# Side-chain replacements in a minibinder against a ribonuclease P protein

The binder covers a surface of the ribonuclease P protein component from Bacteriovoracales formed by several strands, the helices beside them and their connecting loops. Aromatic and aliphatic side chains lie there among many lysines and arginines. The binder is an 89-residue minibinder with four helices. All structures and binding outcomes described here come from computation, not measurement.

Target sequence: MELNNSLKFNFPKNNRLLSAKDFSYLKEEALFVRSGLFLFFHKTSQKSDGKTRIGISISSKNCNAVKRNLLKRKIREFFRHSEFRDLNRDIVIVLNKRRFKSVEDSLLKIEADLNAGFKNISKS

Starting binder sequence: NDDDAVDELNNNPAIRRLLAELMDILLAIFDDPDRDRLARILRKEFARKASKLPHPDVLLDIFDGLVDQVNDYHEEEERERRRRRRRRR

Each step makes replacements in the binder and is compared with the reference, the best design up to that point.

## Step 1: Asp68Glu/Glu76Asp

Asp68Glu/Glu76Asp is predicted to be neutral, and the reference is unchanged. Both replacements keep a negative charge in helix 4. The longer Glu68 still hydrogen-bonds to target Ser60, though no longer to its backbone. The shorter Asp76 loses the salt bridges to target Arg16 and Arg76, which suggests that these are dispensable here.

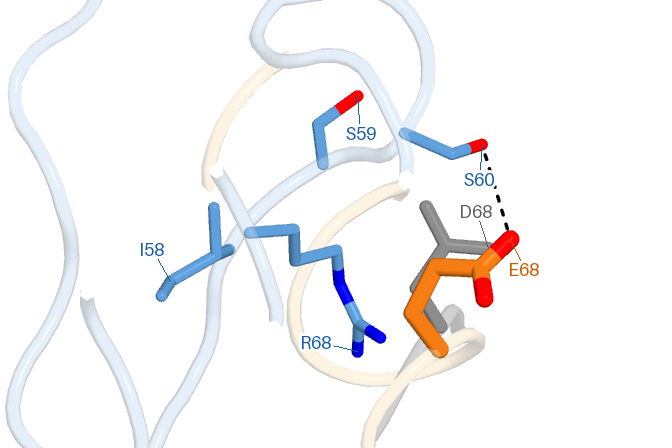
Asp68Glu beside target Ser60 and Arg68, with the old side chain in gray, the new one in orange and target residues in blue. Throughout, dashed lines are the polar contacts of just the one model drawn; some don't hold up in repeat predictions, and the text doesn't count them.

## Step 2: Asp2Asn/Asn10Gln

With Asp2Asn/Asn10Gln, computed binding goes down sharply, and the pair is dropped. Asn2 rests against target Arg34 as Asp2 does. Gln10 keeps the hydrogen bond to the backbone of target Phe32 but stops packing against that residue, as does binder Ile62. The extra methylene may disturb the fit around the ring, although the lost charge at position 2 could also matter.

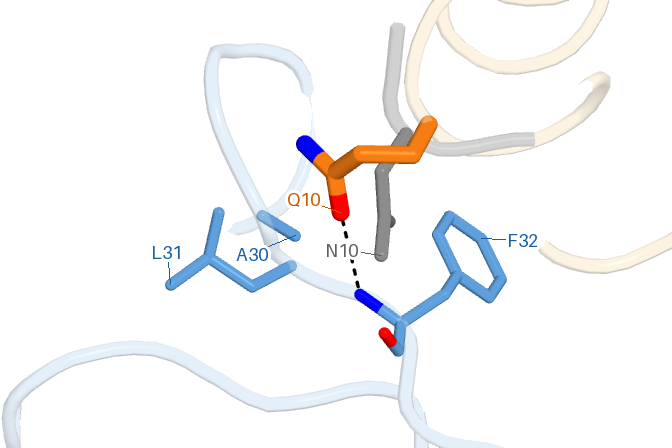
Asn10Gln with target Ala30, Leu31 and Phe32.

## Step 3: Asn10His/Asp72Glu

Asn10His/Asp72Glu gives a much poorer predicted binder and is not kept. His10 touches target Leu31 but loses both the hydrogen bond and the packing with target Phe32, from which binder Val6 and Ile62 also disengage. Glu72 keeps the salt bridge to target Lys72 but trades target Arg68 for Arg76. Either replacement may contribute, but weakened contact with Phe32 accompanies both larger residues tried at position 10.

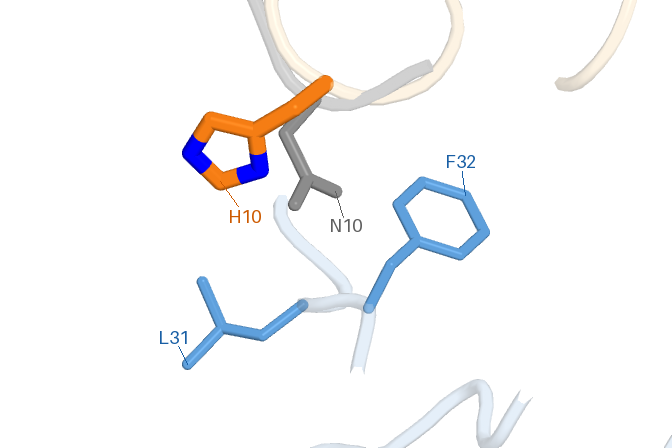
Asn10His next to target Leu31 and Phe32.

## Step 4: Asp61His/Gln69Glu

Asp61His/Gln69Glu leaves computed binding about level, so the starting design remains the reference. His61 retains the hydrogen bond to target Asn62, adds one to the backbone of target Leu95, and lies against Leu95 and Lys97. Glu69 leaves target Phe23, Gly55 and Ile56 to form salt bridges with target Lys72 and Arg76, while binder Gly65 loses its backbone hydrogen bond to target Ser57. Gains and losses may cancel.

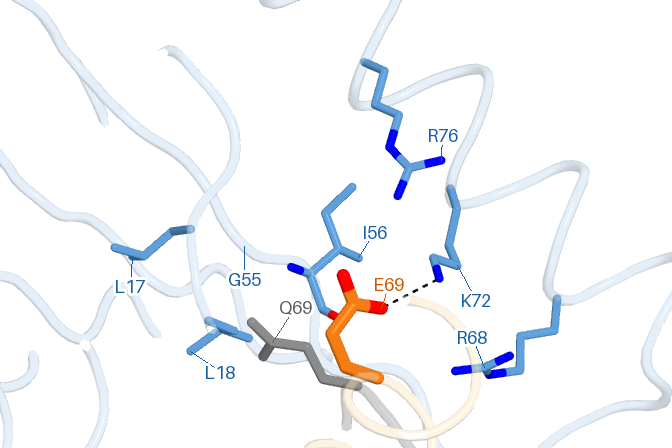
Gln69Glu among target Leu18, Gly55, Ile56, Lys72 and Arg76.

## Step 5: Val58Thr/Asp61His

Val58Thr/Asp61His is predicted to be beneficial, and this design becomes the reference. Val58 only grazes target Leu39, and Thr58 has no persistent target contact. His61 again bonds to both target Asn62 and the Leu95 backbone, whose carbonyl can accept a hydrogen bond from an imidazole but not from a carboxylate. That extra bond is a plausible source of the gain, though the two replacements are not separated.

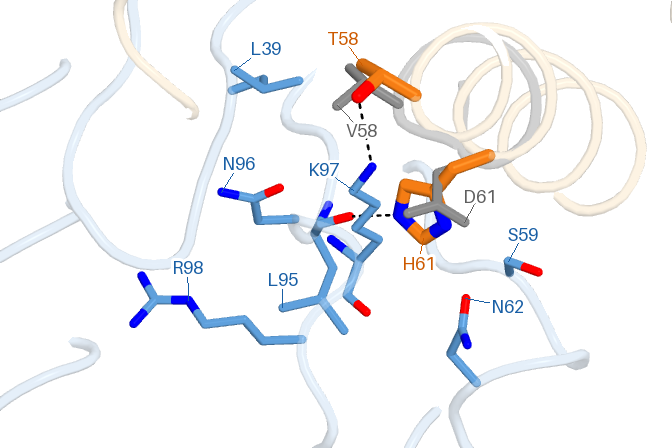
Asp61His and Val58Thr with target Leu39, Asn62, Leu95 and Lys97.

## Step 6: Phe30Leu/Gly65Tyr

Phe30Leu/Gly65Tyr is predicted to be strongly deleterious and is discarded. The binder cannot be placed reliably on the target, so no new contacts can be described. In the reference, binder Phe30 covers target Ser19 and Ala20, and binder Gly65 lies close enough to target Ser57 for a backbone hydrogen bond. A tyrosine may not fit that space, and the smaller leucine may also cost packing.

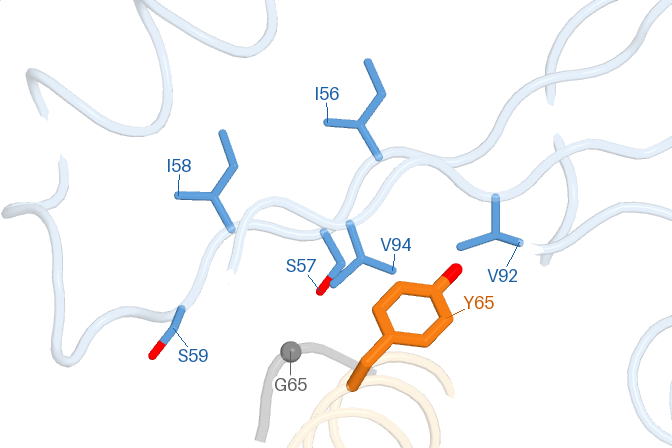
Gly65Tyr with target Ile56, Ser57, Ile58 and Val94.

## Step 7: Leu19Val/Asp24Trp

Computed binding falls steeply with Leu19Val/Asp24Trp, and the reference stands. In helix 2, the shorter Val19 contacts target Phe41 instead of Phe32. Trp24 still lies against target Lys27 but cannot form the aspartate's salt bridge, and binder Ala20 loses contact with that lysine. Lost cover on Phe32 or the bulk of the indole could each be responsible.

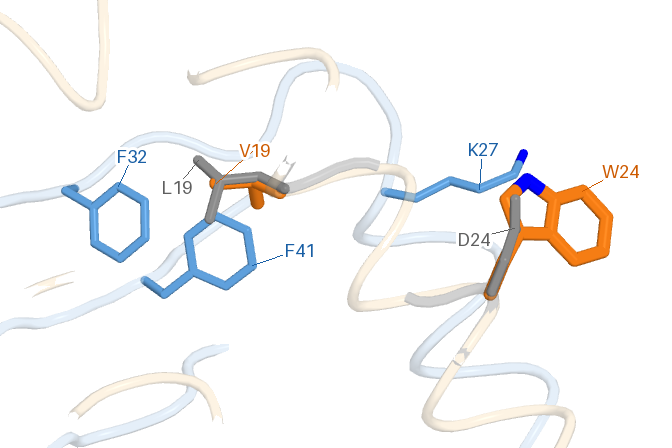
Asp24Trp and Leu19Val near target Lys27, Phe32 and Phe41.

## Step 8: Leu9Trp/Asp64Glu

Leu9Trp/Asp64Glu makes a far poorer predicted binder and is set aside. In the reference, binder Leu9 sits against target Phe32 and binder Asp64 against target Lys61. The variant has no dependable modelled position on the target. Crowding by tryptophan is a reasonable guess, but no contacts are available to support it.

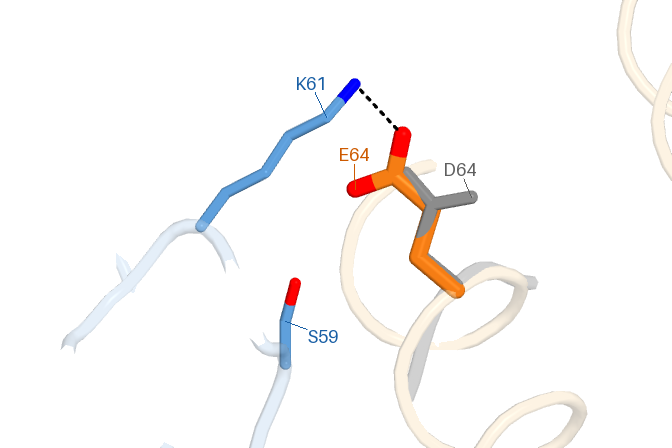
Asp64Glu beside target Ser59 and Lys61.

## Step 9: Arg16Leu/His61Asp

For Arg16Leu/His61Asp, the predicted effect is strongly deleterious, and neither replacement is kept. Leucine cannot supply the hydrogen bond that binder Arg16 donates to the backbone of target Ala30. Asp61 loses the bonds to target Asn62 and Leu95. Neither new residue holds a steady contact, so polar anchors in helices 2 and 4 disappear together.

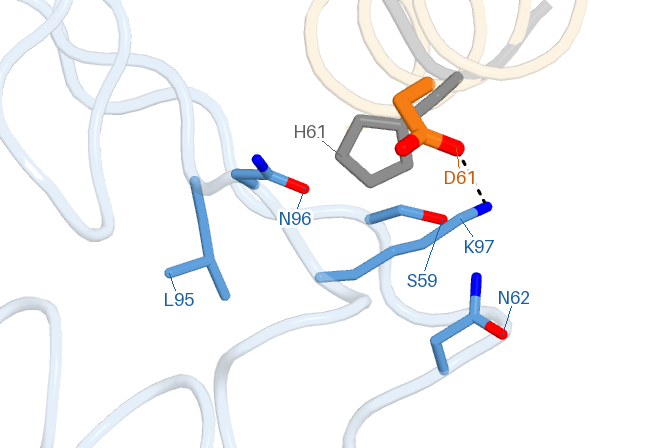
His61Asp with target Asn62, Leu95, Asn96 and Lys97.

## Step 10: Arg48Lys/His61Asp

Computed binding goes down with Arg48Lys/His61Asp, leaving the reference in place. Position 48, in helix 3, makes no lasting target contact as either residue. Asp61 gains a salt bridge to target Lys97 but lacks both of the histidine's hydrogen bonds. Because the other replacement is conservative and away from the interface, the result suggests that those bonds are worth more than the charge pair.

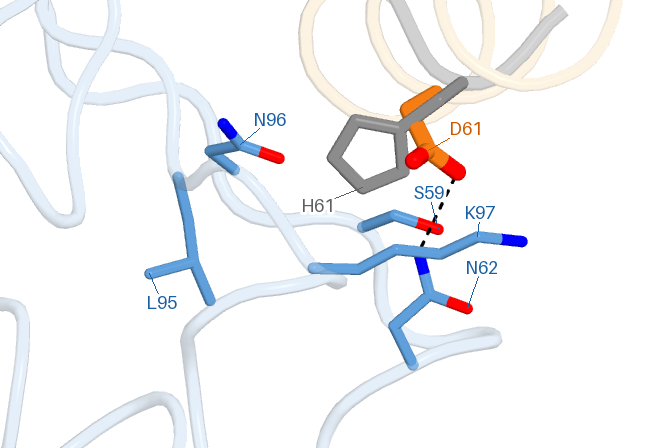
His61Asp alongside target Asn62, Leu95 and Lys97.

## Step 11: Leu66Thr/Asp72Glu

The Leu66Thr/Asp72Glu variant is a much poorer predicted binder and is not carried forward. Thr66 preserves the backbone hydrogen bond to target Ser57, although a polar, β-branched residue may support helix 4 less well. As in step 3, Glu72 exchanges target Arg68 for Arg76, and here binder Glu76 loses its own bridge to Arg76. The shorter aspartate may suit this basic cluster better, but Glu72 is never tested alone.

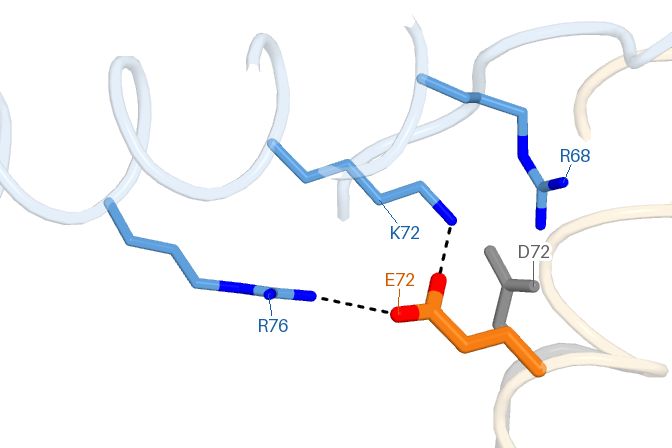
Asp72Glu among target Arg68, Lys72 and Arg76.

## Step 12: Leu27Val/Gln69Leu

Leu27Val/Gln69Leu yields a better predicted binder, and both replacements enter the reference. Val27 keeps the leucine's contacts with target Ala20, Phe23 and Ser24. Leu69 stays on target Gly55 and Ile56, and contacts Ser57 in place of Leu18. A nonpolar side chain may lie against this strand more favorably than an amide that must shed water, though Val27 could share the credit.

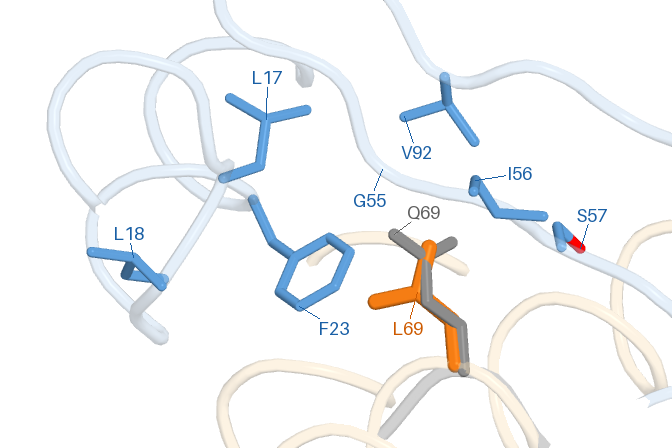
Gln69Leu with target Leu18, Phe23, Gly55, Ile56 and Ser57.

## Step 13: Leu9Met/Asp68Phe

Leu9Met/Asp68Phe is predicted to be deleterious and is dropped. Met9 maintains contact with target Phe32. Phe68 lies against target Ile58, Ser59 and Arg68 but cannot reproduce the aspartate's hydrogen bonds to target Ser60, and binder Leu69 slips off target Ile56 and Ser57. Since glutamate is tolerated in step 1, position 68 appears to favor a hydrogen-bond acceptor over added nonpolar surface.

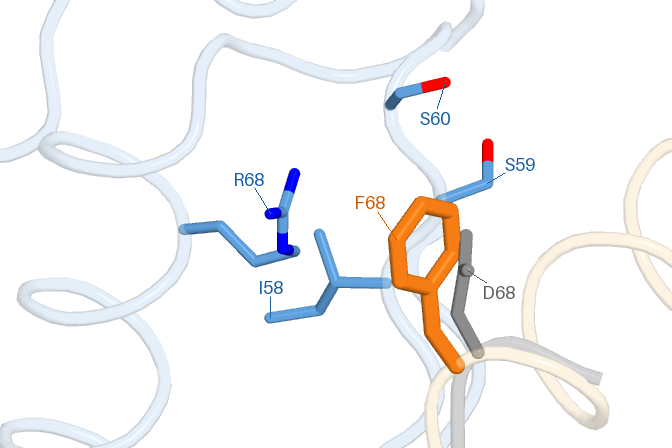
Asp68Phe against target Ile58, Ser59, Ser60 and Arg68.

## Step 14: Asp2Glu/Asp24Val

Computed binding is essentially unchanged by Asp2Glu/Asp24Val, and the reference is retained. Glu2 loses the aspartate's contact with target Arg34 and its salt bridge to target Arg98. Val24 only brushes target Lys27. Both salt bridges therefore seem expendable, which suggests that the large drop in step 7 owes more to Val19 or the size of Trp24 than to lost charge.

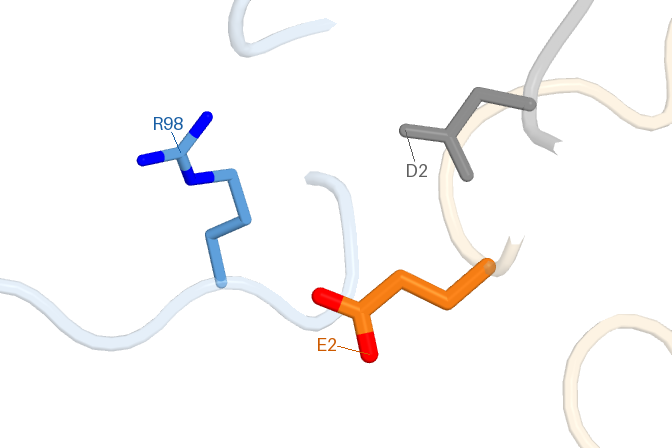
Asp2Glu near target Arg98, with the old binder superposed on the new pose.

## Step 15: Leu9Phe/Met23Glu

Leu9Phe/Met23Glu lowers computed binding greatly and is not adopted. Phe9 still contacts target Phe32. Binder Met23 reaches across target Phe23, Leu26, Lys27 and Phe41, whereas Glu23 touches only Lys27. A carboxylate is poorly suited to this largely hydrophobic patch and is the likelier cause, although Phe9 may contribute.

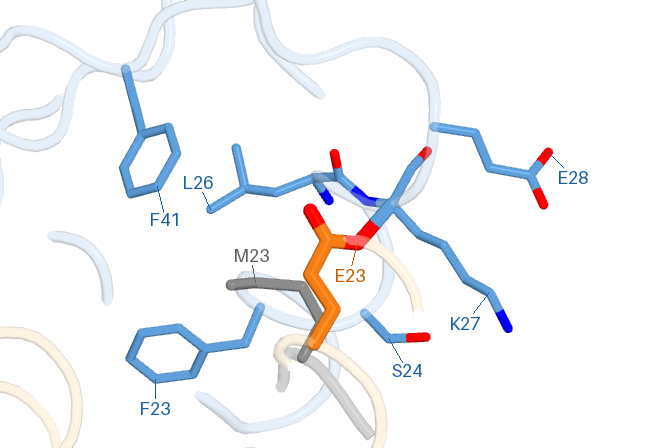
Met23Glu with target Phe23, Leu26, Lys27 and Phe41.

## Step 16: Gly65Met/Glu80Val

Gly65Met/Glu80Val is predicted to be highly deleterious, and the reference holds. Met65 keeps the backbone bond to target Ser57 and adds packing with target Ser57, Ile58, Ser59 and Val94. However, binder His61, Asp64 and Leu66 lose contacts with target Asn62, Lys61 and Ser57, respectively. The new side chain may wedge helix 4 out of position, consistent with step 6. Val80 also forfeits a salt bridge to target Arg16.

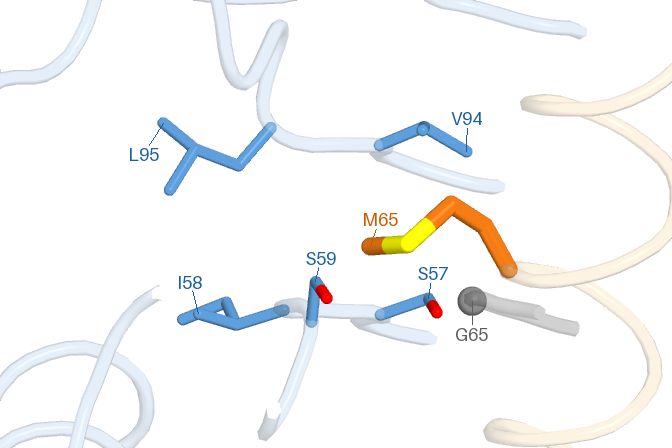
Gly65Met against target Ser57, Ile58, Ser59 and Val94.

## The final design

The best design comes from step 12 and carries Leu27Val/Val58Thr/Asp61His/Gln69Leu. It is a far better predicted binder than the starting design, and its interface is modelled with confidence.

Final binder sequence: NDDDAVDELNNNPAIRRLLAELMDILVAIFDDPDRDRLARILRKEFARKASKLPHPDTLLHIFDGLVDLVNDYHEEEERERRRRRRRRR

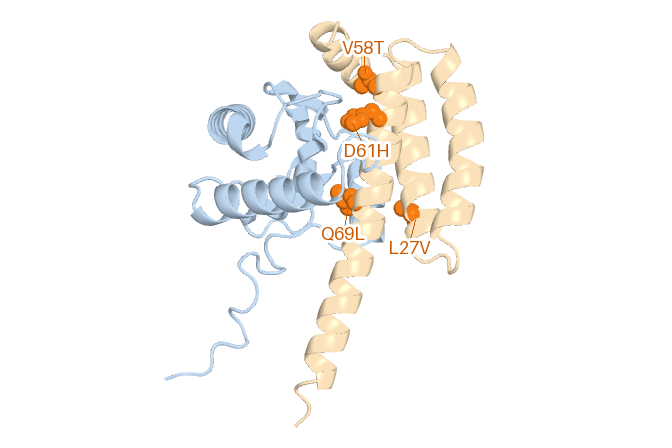
The whole final complex, with the target in pale blue, the binder in pale orange and side chains that differ from the start as orange spheres.

## What the target favors

The predictions favor close nonpolar cover of the target's aromatic residues, although paired replacements make each positional preference an inference. Binder Val6, Leu9, Leu19 and Ile62 surround target Phe32, while binder Met23, Leu26, Val27, Phe30 and Val70 meet target Phe23. Along the target strand from Gly55 to Ser57, the preferred binder residues are glycine at 65 and leucine at 66 and 69.

The favored polar contacts often involve the target backbone: binder Asn10 to Phe32, Arg16 to Ala30, His61 to Leu95 and Asn62, and an acidic residue at 68 to Ser60. Binder Asp72 pairs with target Arg68 and Lys72, whereas the salt bridges from binder positions 2, 24 and 76 appear optional.

The predictions argue against bulk at binder position 65, larger residues at 9 and 10, charge at 23, a longer acid at 72, and giving up the hydrogen bonds at 16, 61 or 68.